User: A tyrosine sits in a loop beside a leucine at the site on this target, a bacterial growth inhibitor. The binder is a helical miniprotein of 63 residues.

Target: MTSYKQRDIVLVDFGFSEETGSKKRPALIISSEDYHQSRHDVIVMAITSNVKRTFVGDTRIDEWKTAGLLYPSLVAGIIRTIKHTMVIRKLGVLAQHDFQKVSNSIKKVINL

Starting binder: MTFKEAYAAQLKDLQRLASKEQNDLVDLFQAYMEDLKESGMSDAEMARFSRIAYEAYRAAILQ

Predicted structure:
């Protein structure tokens, strides 16, 4: 049984896109265990190494190496619900310090 | 020289070096390169950043 948890960094296959072709991307799982237990989906935020421009909701990752990434990256403020079968495998876990920053960024996106 | 030429050469080299179990590293490198293409950076900046990432991914593949 593959069990993904909040703060996991995963490789996701977003499938074919006319714009970019087949696309595999790192992403952060933000959904709760209860959400995963009740549905066949996970909620993720994409991870990008394009740190030149930032938008509302973006979070730079301080401890990217320990999270299983090989280059400075940020969590984009783009929230997506995807089928759990689109998750290929776990790459690492985002440090709690960085996840707290992501949580704060989400509040800005959704204004909670 | 150009980002496009550098990327093509770097990808070929990583694909040749990576084992089947390391294909995810090549995929992640490609994702980073696609991010650079969307960045708005100059060709020279993109080529510079691609070289840095390539060296990191190549080192991870070779251990």

How are the designs compared?

Advisor: Every structure and binding outcome here comes from computational prediction, not measurement. Each design is compared with the parent, the best design so far.

User: How does Asp27→Glu, in the binder's second helix, change affinity for the target?

Advisor: Predicted affinity is about the same, so the parent stays. Neither version is placed reliably on the target, leaving no contacts by which to judge the longer acid.

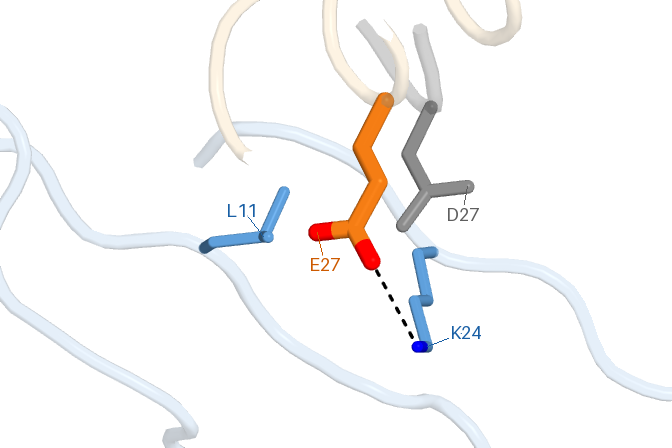
Asp27→Glu is shown with target Leu11 and Lys24, with the old side chain gray, the new one orange and target residues blue. Here and below, any dashes link polar atoms that lie close in one sampled model; the discussion ignores those that don't recur across predictions.

User: Following Phe49→Val, in the third helix, how does the binder compare with the parent?

Advisor: It is expected to bind comparably, and Phe49 stays. With a small branched hydrophobe replacing the ring, the binder's position remains uncertain.

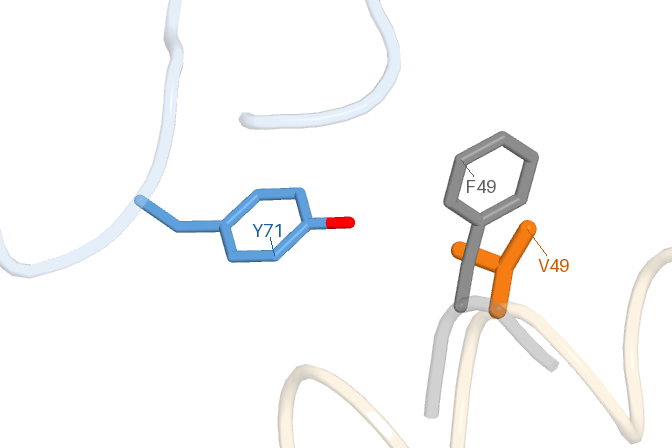
Phe49→Val is shown with target Tyr71.

User: Does the Phe49→Glu design lose affinity?

Advisor: No, it gains predicted affinity and becomes the parent. The binder now has a credible placement, with its Glu49 forming a salt bridge to target Lys52. Pairing with that positively charged loop residue may help orient it, which neither phenylalanine nor valine could do.

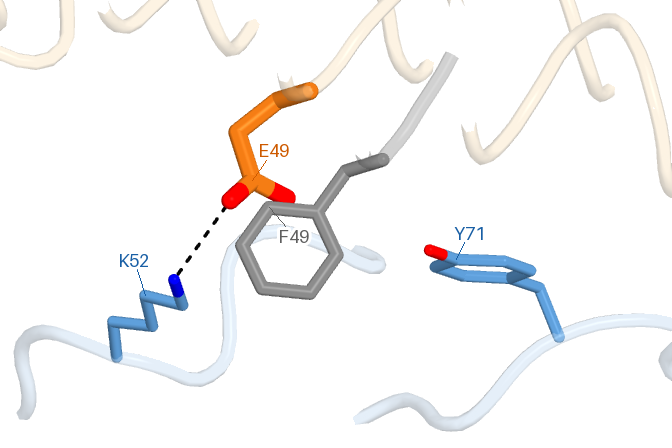
Phe49→Glu is shown with target Lys52 and Tyr71.

User: What does Tyr57→Arg, further along the third helix, do to affinity?

Advisor: It is predicted to raise it, and arginine is carried forward. Both side chains rest against target Leu70, but the binder shifts. Its Lys4 and Tyr7 reach target Glu19, and its Tyr7 also meets target Thr20, while some packing against target Arg25, Asn50 and Arg89 disappears. The gain may reflect this repositioning more than any local preference for arginine.

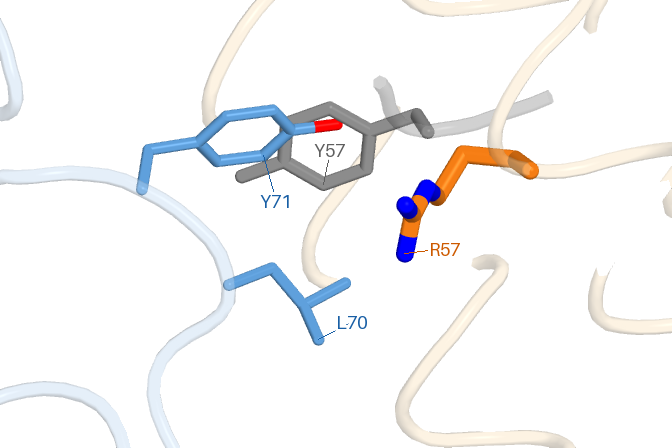
Tyr57→Arg is shown with target Leu70 and Tyr71.

User: After Tyr32→Val, in the second helix, how does binding compare?

Advisor: Modelled binding is worse, so this parent keeps Tyr32. Either residue lies against target Ser49 and Tyr71. The losses are elsewhere: binder Lys4 leaves target Glu19, binder Tyr7 leaves target Thr20, and binder Asn23 loses a backbone hydrogen bond to target Arg89. These may account for the decline.

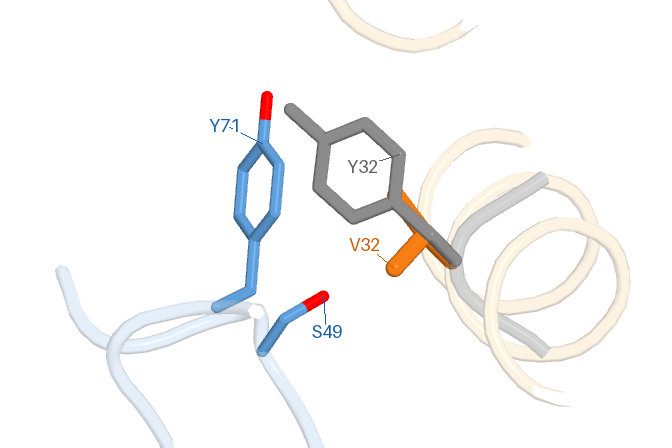
Tyr32→Val is shown with target Ser49 and Tyr71.

User: Does Phe29→Leu, in the same helix, cost affinity?

Advisor: Yes, predicted affinity falls, and the parent stands. Both residues only graze target Tyr71, so the effect seems indirect. Binder Tyr7 parts from target Glu19, and binder Glu34 loses its hydrogen bond to target Ser17 and its packing against target Lys23.

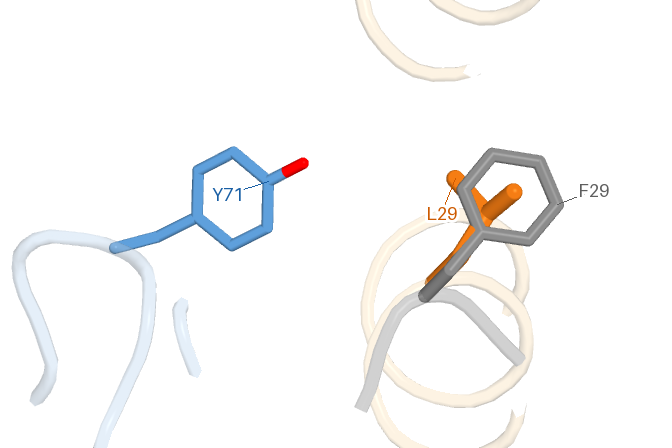
Phe29→Leu is shown with target Tyr71.

User: How does the neighboring substitution Gln30→Lys affect affinity?

Advisor: It lowers computed affinity and is dropped. The glutamine packs against target Thr20 and hydrogen bonds to both that residue and the backbone of target Ser22, whereas lysine only brushes the latter. Packing also moves away from target Glu19 and Thr20 toward target Lys24, Arg89 and Leu91, apparently without making up for those bonds.

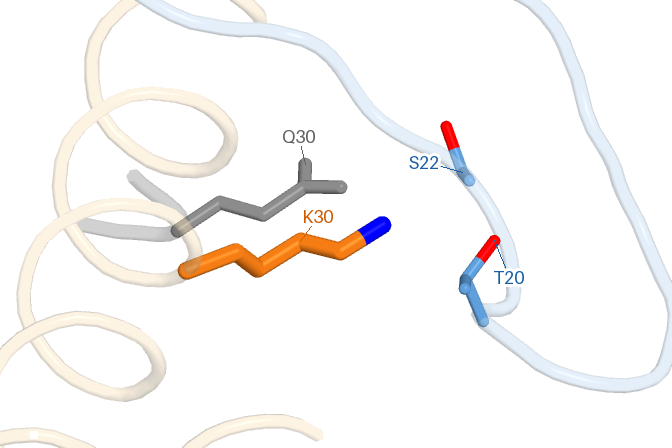
Gln30→Lys is shown with target Thr20 and Ser22.

User: With Asp24→Tyr, early in the second helix, how does the binder compare?

Advisor: It is predicted to bind better and becomes the parent. The aspartate forms a salt bridge with target Arg89 and touches target Leu91; tyrosine packs against both strand residues. The binder shifts, releasing target Glu19 and Thr20 while its Asp27, Leu28 and Ala53 meet target Lys24, Leu91 and Tyr71, respectively. The broad ring and new packing plausibly outweigh the lost charge pair.

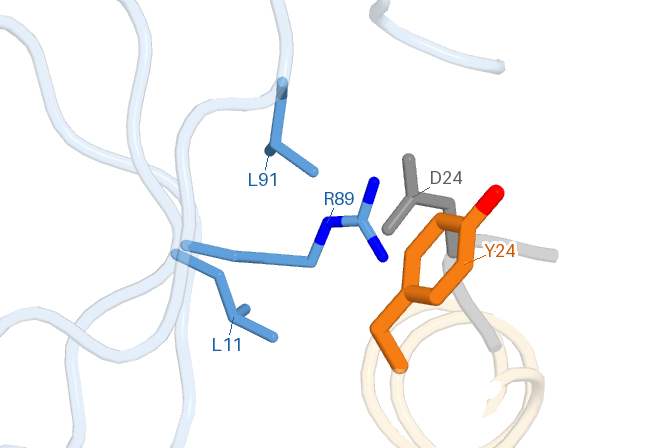
Asp24→Tyr is shown with target Leu11, Arg89 and Leu91.

User: Does Glu38→Arg, at that helix's other end, weaken binding?

Advisor: No, predicted affinity is preserved, though the parent is unchanged. Glutamate's faint contact with target Asn50 becomes a backbone hydrogen bond in the arginine design. Such a bond needs no particular charge, and it brings no clear advantage here.

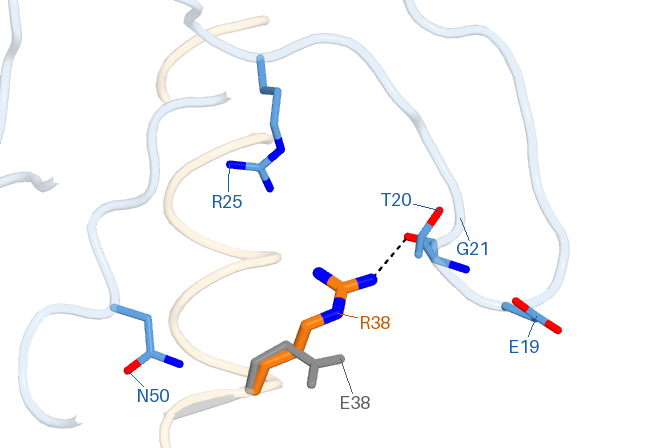
Glu38→Arg is shown with target residues including Glu19, Arg25 and Asn50.

User: How does Asp35→Ser, also in the second helix, change affinity?

Advisor: It sharply lowers predicted affinity, so Asp35 stays. The aspartate makes a salt bridge to target Arg25, packs and hydrogen bonds with target Thr48 and Ser49, and bonds to the latter's backbone too. Serine merely rests against target Ser49 and Asn50, probably because a short, neutral side chain cannot sustain that network.

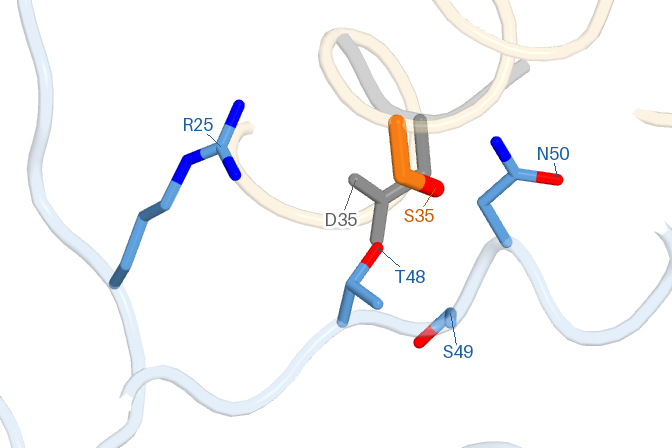
Asp35→Ser is shown with target Arg25, Thr48, Ser49 and Asn50.

User: Following Tyr32→Val on the current parent, which carries Tyr24, how does binding compare?

Advisor: It is modelled as better, and valine is adopted. It keeps the tyrosine's contacts with target Ser49 and Tyr71 and adds target Leu70. Binder Phe29 and Leu36 also reach target Leu70 and Tyr71, respectively, and binder Ala31 gains a backbone hydrogen bond to target Arg25. Some contacts go, including a hydrogen bond from binder Asp35 to target Ser49. Since the same substitution hurts earlier, the smaller residue seems to suit the shifted placement specifically.

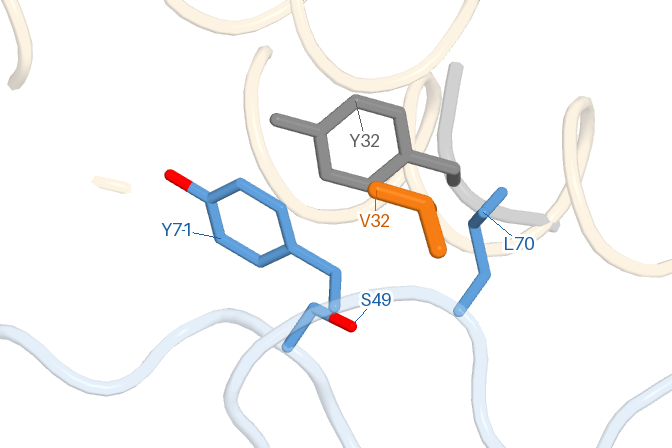
Tyr32→Val is shown with target Ser49, Leu70 and Tyr71.

User: Does the Arg57→Lys design lose affinity?

Advisor: Yes, a loss is predicted, and lysine is set aside. Both residues are positively charged and lean on target Leu70, so the contacts do not explain the difference.

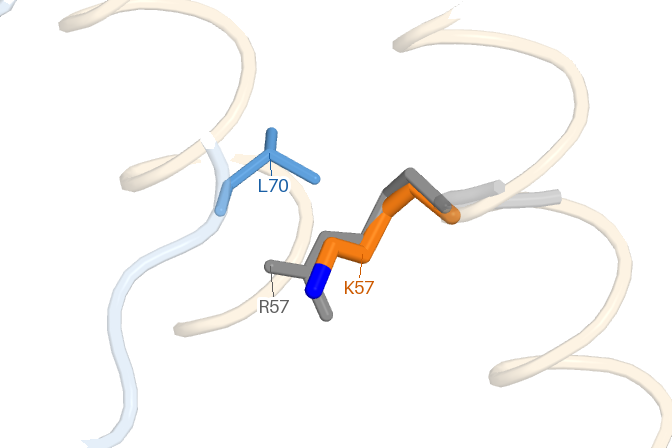
Arg57→Lys is shown with target Leu70.

User: What does Tyr24→Ile do to affinity?

Advisor: Computed affinity drops steeply, and the parent keeps Tyr24. Isoleucine still touches target Arg89 and Leu91 and even adds target Leu11, so the list of partners does not explain the drop. Perhaps a flat ring covers this surface better than a branched chain.

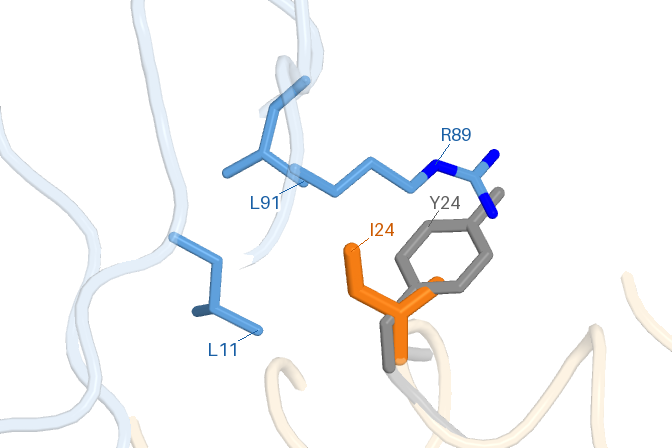
Tyr24→Ile is shown with target Leu11, Arg89 and Leu91.

User: After Glu38→Asp, how does the binder compare with the parent?

Advisor: It is expected to bind worse, so Glu38 remains. In this parent the glutamate has a backbone hydrogen bond to target Asn50, which aspartate hardly reaches. Binder Leu28 also leaves target Pro26, and binder Val32 leaves target Ser49. A new salt bridge from binder Glu34 to target Lys23 apparently fails to compensate.

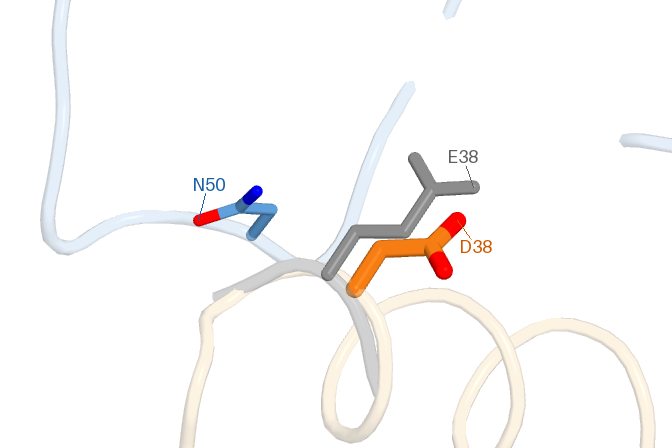
Glu38→Asp is shown with target Asn50.

User: Does Glu49→Ile reduce affinity?

Advisor: Yes, in the prediction, and it is not kept. Binder Glu49 now packs against target Tyr71 and hydrogen bonds to it. Isoleucine retains only the packing, suggesting that the polar group matters. Binder Ser39 gains contact with target Asn50, but binder Glu38 loses its bond there, and binder Leu28 leaves target Pro26.

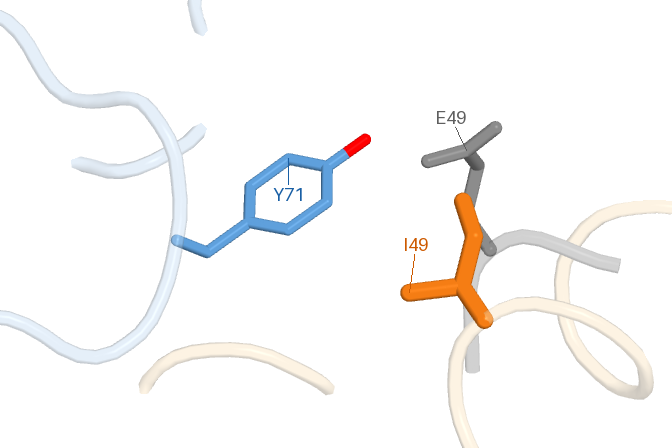
Glu49→Ile is shown with target Tyr71.

User: How does Met41→Leu, in the loop between the second and third helices, change affinity?

Advisor: It lowers modelled affinity, so methionine stays. Methionine skims target Lys52 and Tyr71, while leucine sits more firmly against the lysine. However, backbone hydrogen bonds to target Arg25 and Asn50 vanish, as does binder Ala53's contact with target Leu70. The branched side chain may disturb the wider fit.

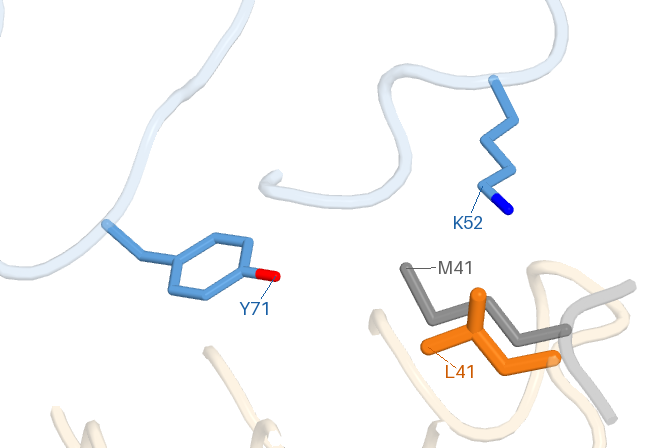
Met41→Leu is shown with target Lys52 and Tyr71.

User: Following Glu49→Gly, how does binding compare?

Advisor: It is predicted to be worse, and the parent stands. Glycine loses the hydrogen bond and nearly all contact with target Tyr71, and may also loosen the helix. New packing elsewhere, including binder Ile52 against that tyrosine, comes with lost contacts to target Leu70 and a lost backbone bond to target Asn50.

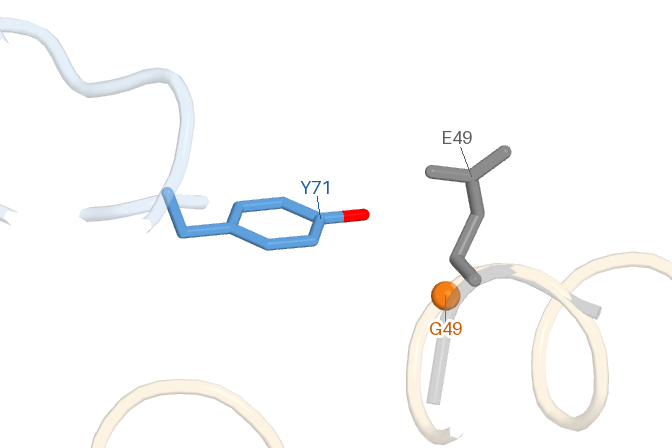
Glu49→Gly is shown with target Tyr71.

User: Does the Arg57→Tyr design lose affinity?

Advisor: No, it gains predicted affinity, and the restored tyrosine is kept. Either residue lies against target Leu70. Binder Ala53 gains contact with target Tyr71 as binder Leu36 loses it, and binder Phe29 and Val32 leave target Leu70. These exchanges do not clearly explain the gain, but the reversal suggests that this position's preference depends on the intervening substitutions.

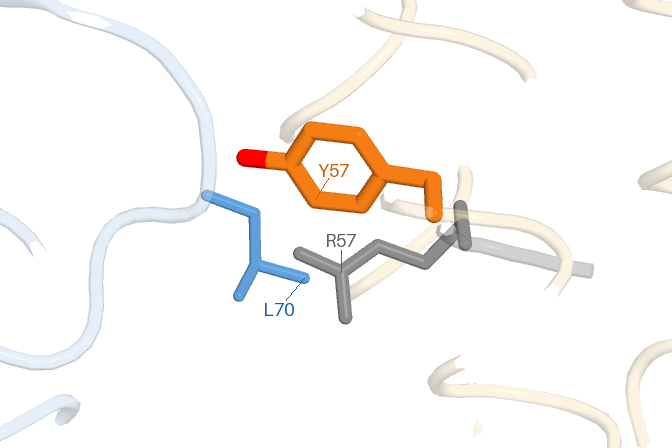
Arg57→Tyr is shown with target Leu70.

User: Which design is best overall?

Advisor: That last one, Asp24→Tyr/Tyr32→Val/Phe49→Glu relative to the start. It has a confidently modelled interface and is predicted to bind far better than the starting binder.

Its sequence is: MTFKEAYAAQLKDLQRLASKEQNYLVDLFQAVMEDLKESGMSDAEMARESRIAYEAYRAAILQ

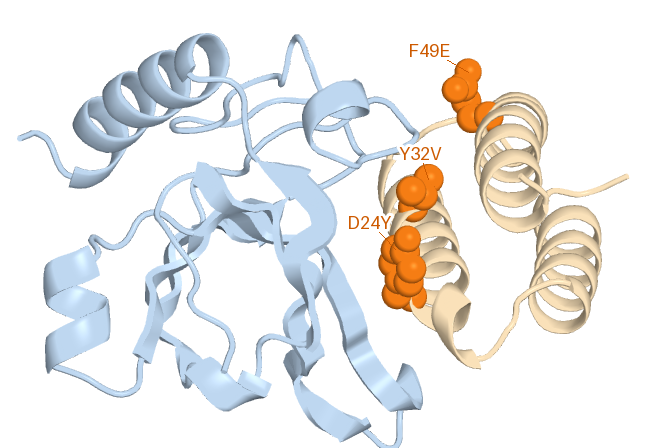
The final complex is shown with the target pale blue, the binder pale orange and side chains that differ from the start as orange spheres.

User: What does this target want from a binder?

Advisor: The predictions favor a second helix that combines packing with charge pairing. The strongest evidence supports binder Tyr24, a ring against target Arg89 and Leu91, and binder Asp35, an acid engaging target Arg25, Thr48 and Ser49. Between them, binder Asp27 pairs with target Lys24, and binder Leu28 covers target Leu11, Pro26 and Leu91, though neither is tested in this arrangement. A compact valine is favored at binder position 32 once Tyr24 is present.

On the third helix, they favor binder Glu49 as a hydrogen bonding partner for target Tyr71 and, in the final setting, binder Tyr57 against target Leu70. They disfavor isoleucine at binder position 24, serine at 35, and removal of the polar group at 49. Even conservative substitutions at binder Glu38 and Met41 carry a predicted cost, so similar chemistry does not ensure a similar fit.